# Exploring an antibody interface with a bacterial dehydratase

The target was the putative pterin-4-alpha-carbinolamine dehydratase of *Novosphingobium aromaticivorans*, and the binder was an antibody Fv.

Target sequence: MTVARLTDAERDALLAELPEWALREDGLAIVRTFRFADFSQAWGFMNRVALHAEKTDHHPEWFNVYNRVEVTLTTHDADGLSARDADMARAMESFL

Starting heavy and light chains: VH: QVQLQESGPGLVKPSQTLSLTCSFSGFSPNPLVRVHGWIRQPSGKGLEWLAYIIYNGGARYNPSLKSRLTISKDTSKNQVSLKITSVTAADTAVYFCARLKNASFAYWGQGTLVTVSS VL: DIQMTQSTSSLSASVGDRVTITCRASQRIDGELAWYQQKPGKAVKLLIYYASRLHSGVPSRFSGSGSGTDYTLTISSLQQEDFATYFCQQSYSRAWTFGQGTKLEIK

This is the structural model for those sequences.
């Protein structure tokens, strides 16, 4: 089953909607670094995201050290960005 | 100001490994977005994409050459390297490194000529 | 793999002319296309990305258009510095490919 890539217009609209996210320079992912007051807040954020990711069957690529969480969103089956990445980015924004 | 400089051996003998290095500066302050790649051009011919590498070491390769290519990076030295094994005369070309943006080769080095000859 | 065909390998024109260079993909690429300019002894320059978007610092006389499989680069009023070889490149598939180039020469 093939997941549809975002069109050029949809990609532009997403980046305009979510200005804290950046396009990776190969055009296949969006990225954001989140910074929190401490590890407890970073971990709490990651746990809320993890539960949402399992519910929606779409998981981020991410890295955490202390208060910093580096997130990459991409859709393997689309070989690039899809609506699943957009929805996950919006969910992450809502958990802040 | 983005700057890229290729460094290579100039002359390589057939069957040996060709090693190239790209030194860069003036990159995006966001390391997660950074993508660097390699393109080559045989004399009087068109351009051929070879590979690119993303921030975490993930790589994409031209499928026709994948078995002979290895791209790597050294973040501490601001360098990206390419190796091509088992070279032949067909690998004689000018080799360019580039930085990507918007799925395009936005900034190019001047290129370095590599000749494969006995 | 997606083959990119530039049907004209060489094109002669005069300063002030309107010039159109074409590029055809062997499959639909949905606007995932870039145009490059190459001059001997100079770094290759990106002109257009995503089929129609002008790269920073590129003069407005350059424009790109097209969709699906058929794309064009247009130079609205040719200048002396525009004599060069022009390449298209698709980024739609996992195997990025270039057209063979179109050399623009002084008539």

Numbering is sequential along each chain, and "heavy" or "light" marks antibody residues. The site centred on a target loop containing R24, E25 and D26, which the heavy chain surrounded while also reaching nearby strands. The light chain met target R5, R11 and D12, and both chains contacted target D79.

All structures and binding outcomes here were computer predictions, not measurements. Each design was built from and compared with the best one so far, called the reference.

## 1. Heavy N30L, light Y92D and light W96Y

The binder bearing heavy N30L, light Y92D and light W96Y was predicted to hold the target less well than the reference. Light D92 kept a backbone hydrogen bond to target R5 and added a salt bridge, while the other swapped positions remained marginal contacts. These changes did not explain the decline.

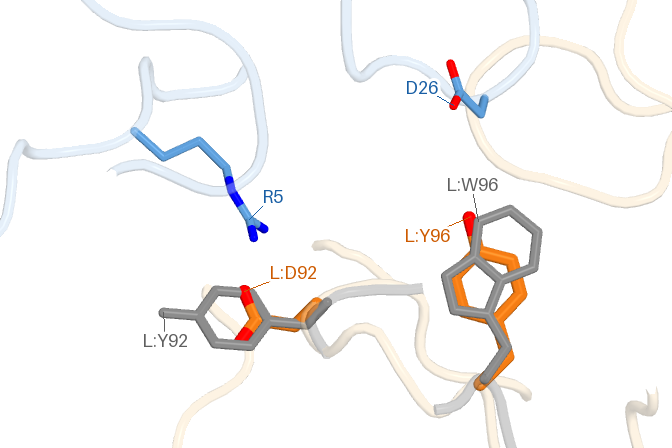
Light Y92D and W96Y near target R5 and D26, with old side chains gray, new ones orange and target residues blue. Dashes in these pictures mark polar contacts in a single prediction; the text follows the consensus of the predictions, so the two can differ.

## 2. Heavy L100T

Once heavy L100T was introduced, the predicted interaction weakened sharply. The CDR-H3 leucine had rested against target E25 and D26; with threonine, no reliable binding arrangement emerged. The shorter, more polar side chain may have supplied too little packing surface.

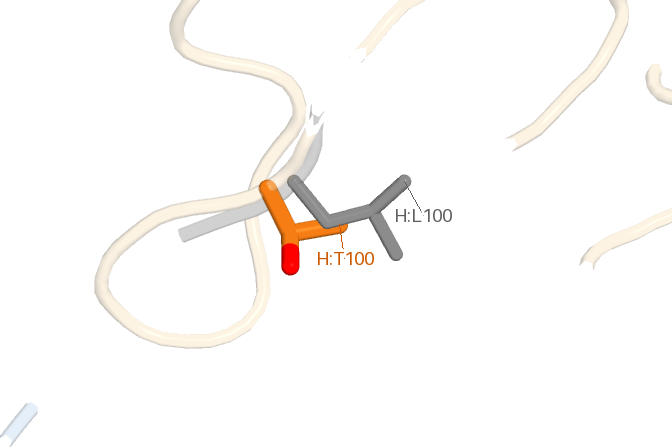
Heavy L100T, with the old binder superimposed on the new pose.

## 3. Heavy R60Y

The verdict on heavy R60Y was reduced predicted binding. The CDR-H2 arginine had packed against target L28 and paired with target D79, whereas tyrosine only grazed target R24. Light R94 also lost its salt bridge to target D79, suggesting that this whole patch had loosened.

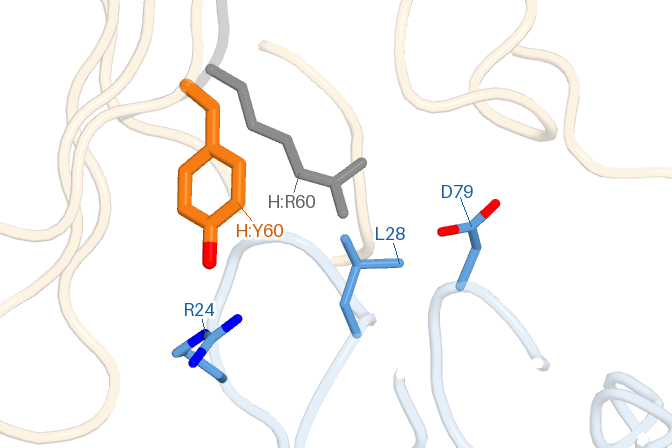
Heavy R60Y with target R24, L28 and D79.

## 4. Heavy G58D, light E32Y and light Y92R

The design carrying heavy G58D, light E32Y and light Y92R was predicted to bind about as well as the reference, which was retained. Heavy position 58 still made no lasting contact. Light position 32 exchanged a salt bridge to target R11 for packing against target R5 and a hydrogen bond to target L6's backbone. Light R92 brought positive charge beside the positive target R5, and heavy R60 lost its salt bridge. Gains and losses may have cancelled.

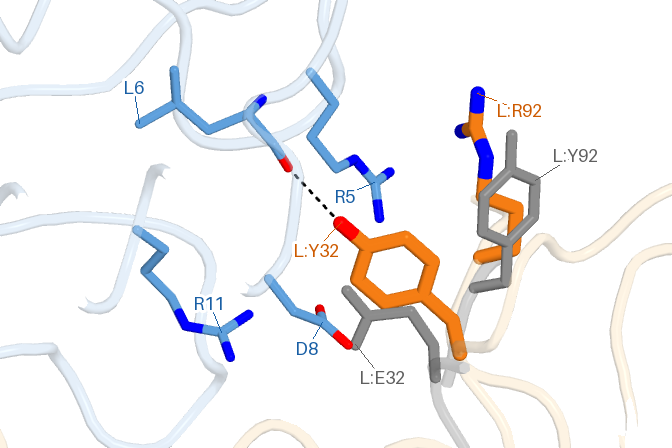
Light E32Y and Y92R with target R5, L6, D8 and R11.

## 5. Light R94N

With light R94N in place, the modelled interaction weakened. The CDR-L3 arginine had provided packing and a salt bridge at target D79, which asparagine scarcely reached. The bridge between light E32 and target R11 also disappeared, and new heavy-chain contacts apparently did not compensate.

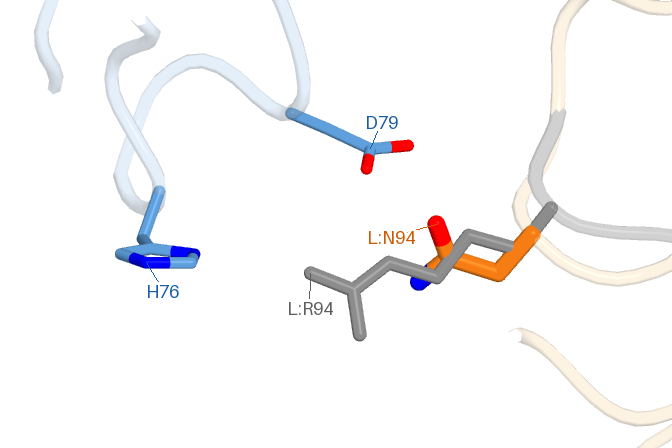
Light R94N with target H76 and D79.

## 6. Light R53Y

For light R53Y, the computed verdict was probably reduced binding. In CDR-L2, a salt bridge to target D12 became a hydrogen bond. Tyrosine can donate a hydrogen bond to a carboxylate but cannot balance its charge, which could account for a loss.

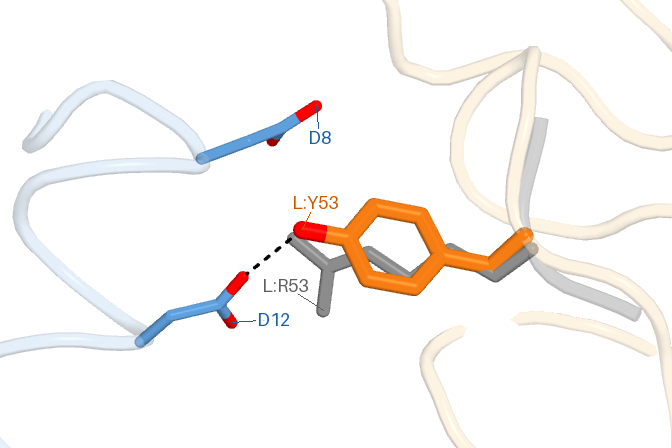
Light R53Y with target D8 and D12.

## 7. Heavy L100Y

The binder bearing heavy L100Y was expected to stick far less well than the reference. Leucine's packing against target E25 and D26 again gave way to an uncertain placement. Since both smaller and larger replacements fared badly, leucine's shape and nonpolar character probably suited this spot.

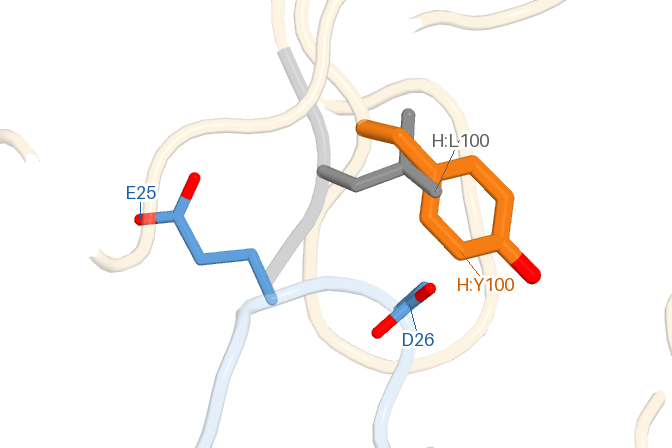
Heavy L100Y with target E25 and D26.

## 8. Light E32Y

Once light E32Y was introduced alone, the predicted interaction strengthened slightly, and this design became the reference. The CDR-L1 position surrendered its salt bridge to target R11 for glancing contacts with target R5, L6 and R11. Those contacts did not explain the gain, although exposed salt bridges often contribute little because water competes for both charges.

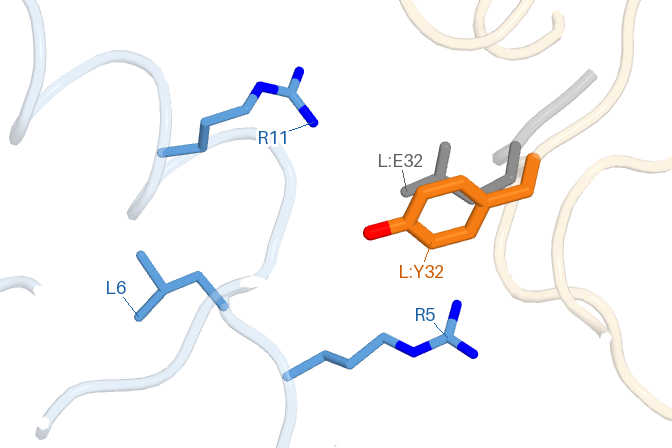
Light E32Y with target R5, L6 and R11.

## 9. Heavy R34E, I54A and G58D

The verdict on heavy R34E, I54A and G58D was improved predicted binding, and all three were carried forward. Heavy position 34 still only brushed target E25, and heavy A54 preserved packing against target R24. Unlike the glycine before it, heavy D58 formed a salt bridge with that arginine, despite lying near the negative target E61.

Heavy N56 gained hydrogen bonds to target E61 and T72, while heavy Y55 lost its bond to the latter. Perhaps the smaller alanine let CDR-H2 settle differently, since heavy D58 had found no partner in design 4, but no single swap could be credited.

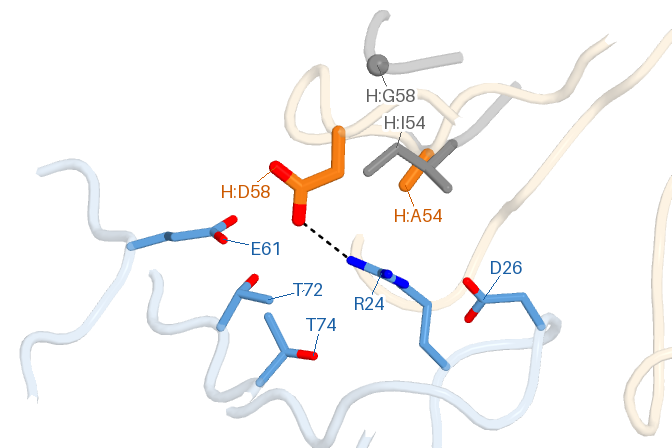
Heavy G58D and I54A with target R24, D26, E61 and T72.

## 10. Heavy L32M, V33N and N56T

The design with heavy L32M, V33N and N56T was predicted to bind more weakly than the reference. In CDR-H1, heavy M32 preserved packing against target V31 and E70, and heavy N33 kept the backbone bond to target E25. Heavy T56, however, lost asparagine's hydrogen bonds to target E61 and T72. That was a plausible cost, though the swap was never tested alone.

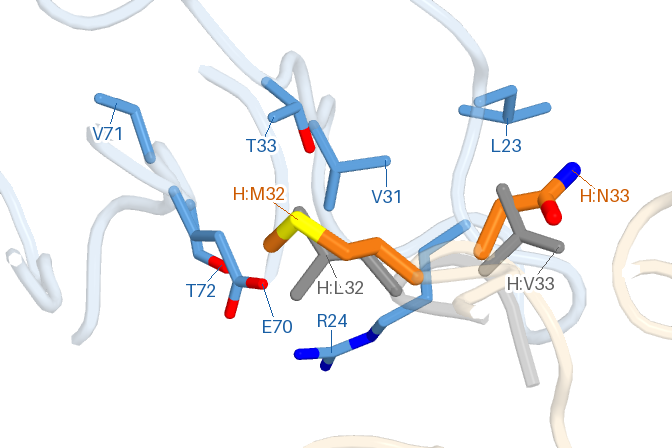
Heavy L32M and V33N with target R24, V31, E70 and their neighbours.

## 11. Light R94G

After light R94G was introduced, the computed interaction strengthened, giving a new reference. Arginine's salt bridge to target D79 and hydrogen bond to target H76 vanished, but glycine bonded to target D79 through its backbone. Light Y92 and W96 gained packing against target R5 and D26, respectively. Because asparagine here had hurt an earlier reference, the benefit probably came from glycine's small size or flexibility rather than charge removal alone.

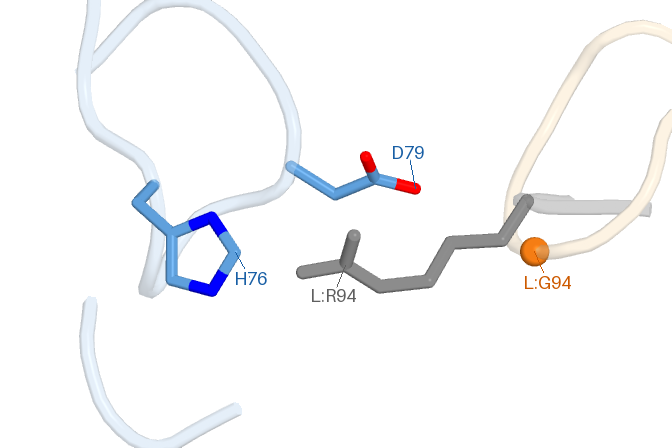
Light R94G with target H76 and D79.

## 12. Heavy D58Y

For heavy D58Y, the verdict was slightly reduced predicted binding. Packing replaced the salt bridge to target R24, and heavy N56 lost its hydrogen bonds. Aromatic rings can lie favorably against arginine, which may have softened the loss.

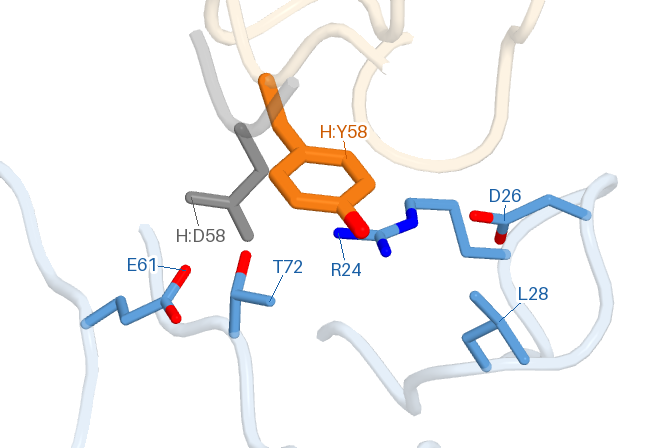
Heavy D58Y with target R24, E61, T72 and nearby residues.

## 13. Heavy A103N

The binder bearing heavy A103N was predicted to stick less well than the reference. Asparagine kept alanine's backbone bond to target E25 and added packing and a hydrogen bond at target D26. However, heavy N102 lost its backbone bond to target E25, heavy N56 its bond to target T72, and heavy R60 its salt bridge. Extra bulk in CDR-H3 may have shifted the wider interface.

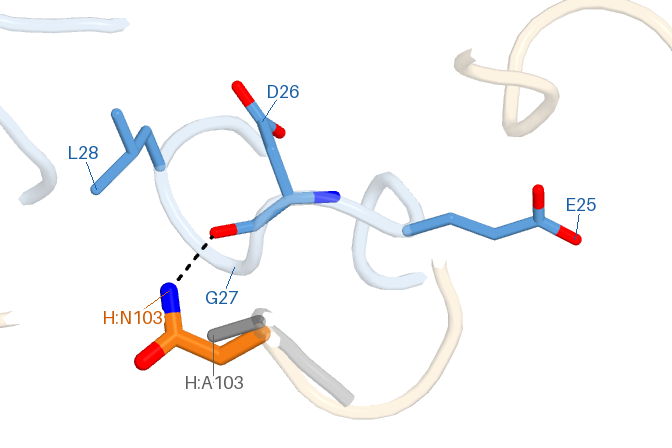
Heavy A103N with target E25, D26, G27 and L28.

## 14. Heavy N30Q, V33N and R99Y

Once heavy N30Q, V33N and R99Y were introduced, the predicted interaction weakened. Heavy position 30 lost its faint contacts, while heavy N33 added a hydrogen bond to target E25. That glutamate lost its salt bridge with heavy R99 and its packing with heavy L100. Removing its charge partner was a plausible cause, although the swaps' effects could not be separated.

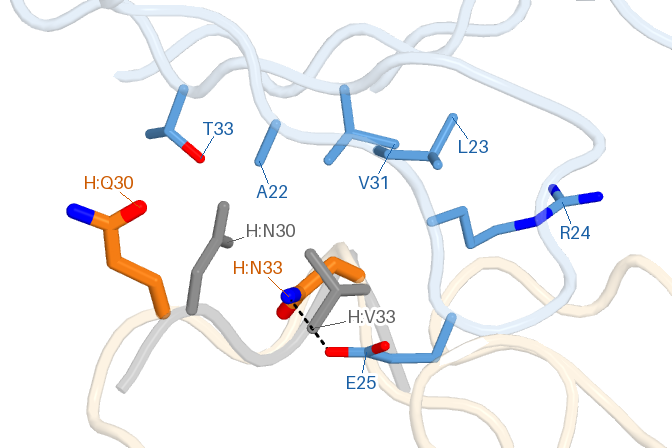
Heavy V33N and N30Q with target A22, E25, V31, T33 and their neighbours.

## The final design and what the target favored

Design 11 was best overall, with far better predicted binding than the start. It carried heavy R34E, I54A and G58D, plus light E32Y and R94G.

Final sequences: VH: QVQLQESGPGLVKPSQTLSLTCSFSGFSPNPLVEVHGWIRQPSGKGLEWLAYIAYNGDARYNPSLKSRLTISKDTSKNQVSLKITSVTAADTAVYFCARLKNASFAYWGQGTLVTVSS VL: DIQMTQSTSSLSASVGDRVTITCRASQRIDGYLAWYQQKPGKAVKLLIYYASRLHSGVPSRFSGSGSGTDYTLTISSLQQEDFATYFCQQSYSGAWTFGQGTKLEIK

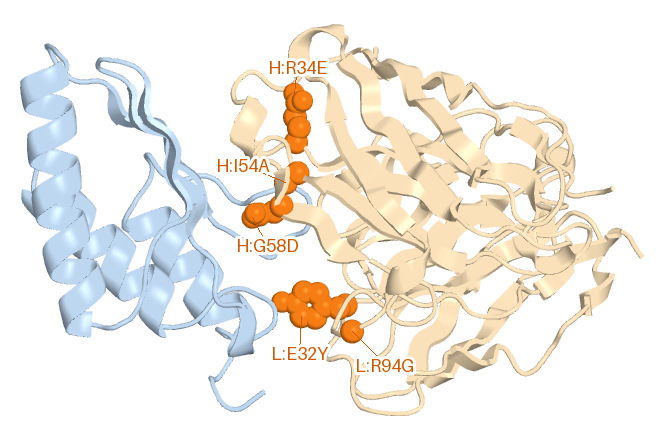
The whole final complex, with the target pale blue, the binder pale orange and side chains that differ from the start as orange spheres.

The predictions favored a close fit around target E25 and D26: leucine at heavy 100, a small alanine at heavy 103, and backbone bonds from heavy V33, N102 and A103. They also favored matching charges, with heavy R60 facing target D79 and, more mildly, heavy D58 facing target R24. Support for keeping heavy R99, light R53 and the hydrogen-bonding heavy N56 was less certain.

On the light chain, they preferred glycine at 94 and, slightly, tyrosine at 32, which in the final complex packed against and hydrogen-bonded to target D8. Both replaced salt bridges, so not every charge pair was worth keeping. The predictions argued most against threonine or tyrosine at heavy 100, and also against removing heavy R60 or gaining a local contact at the expense of the surrounding network.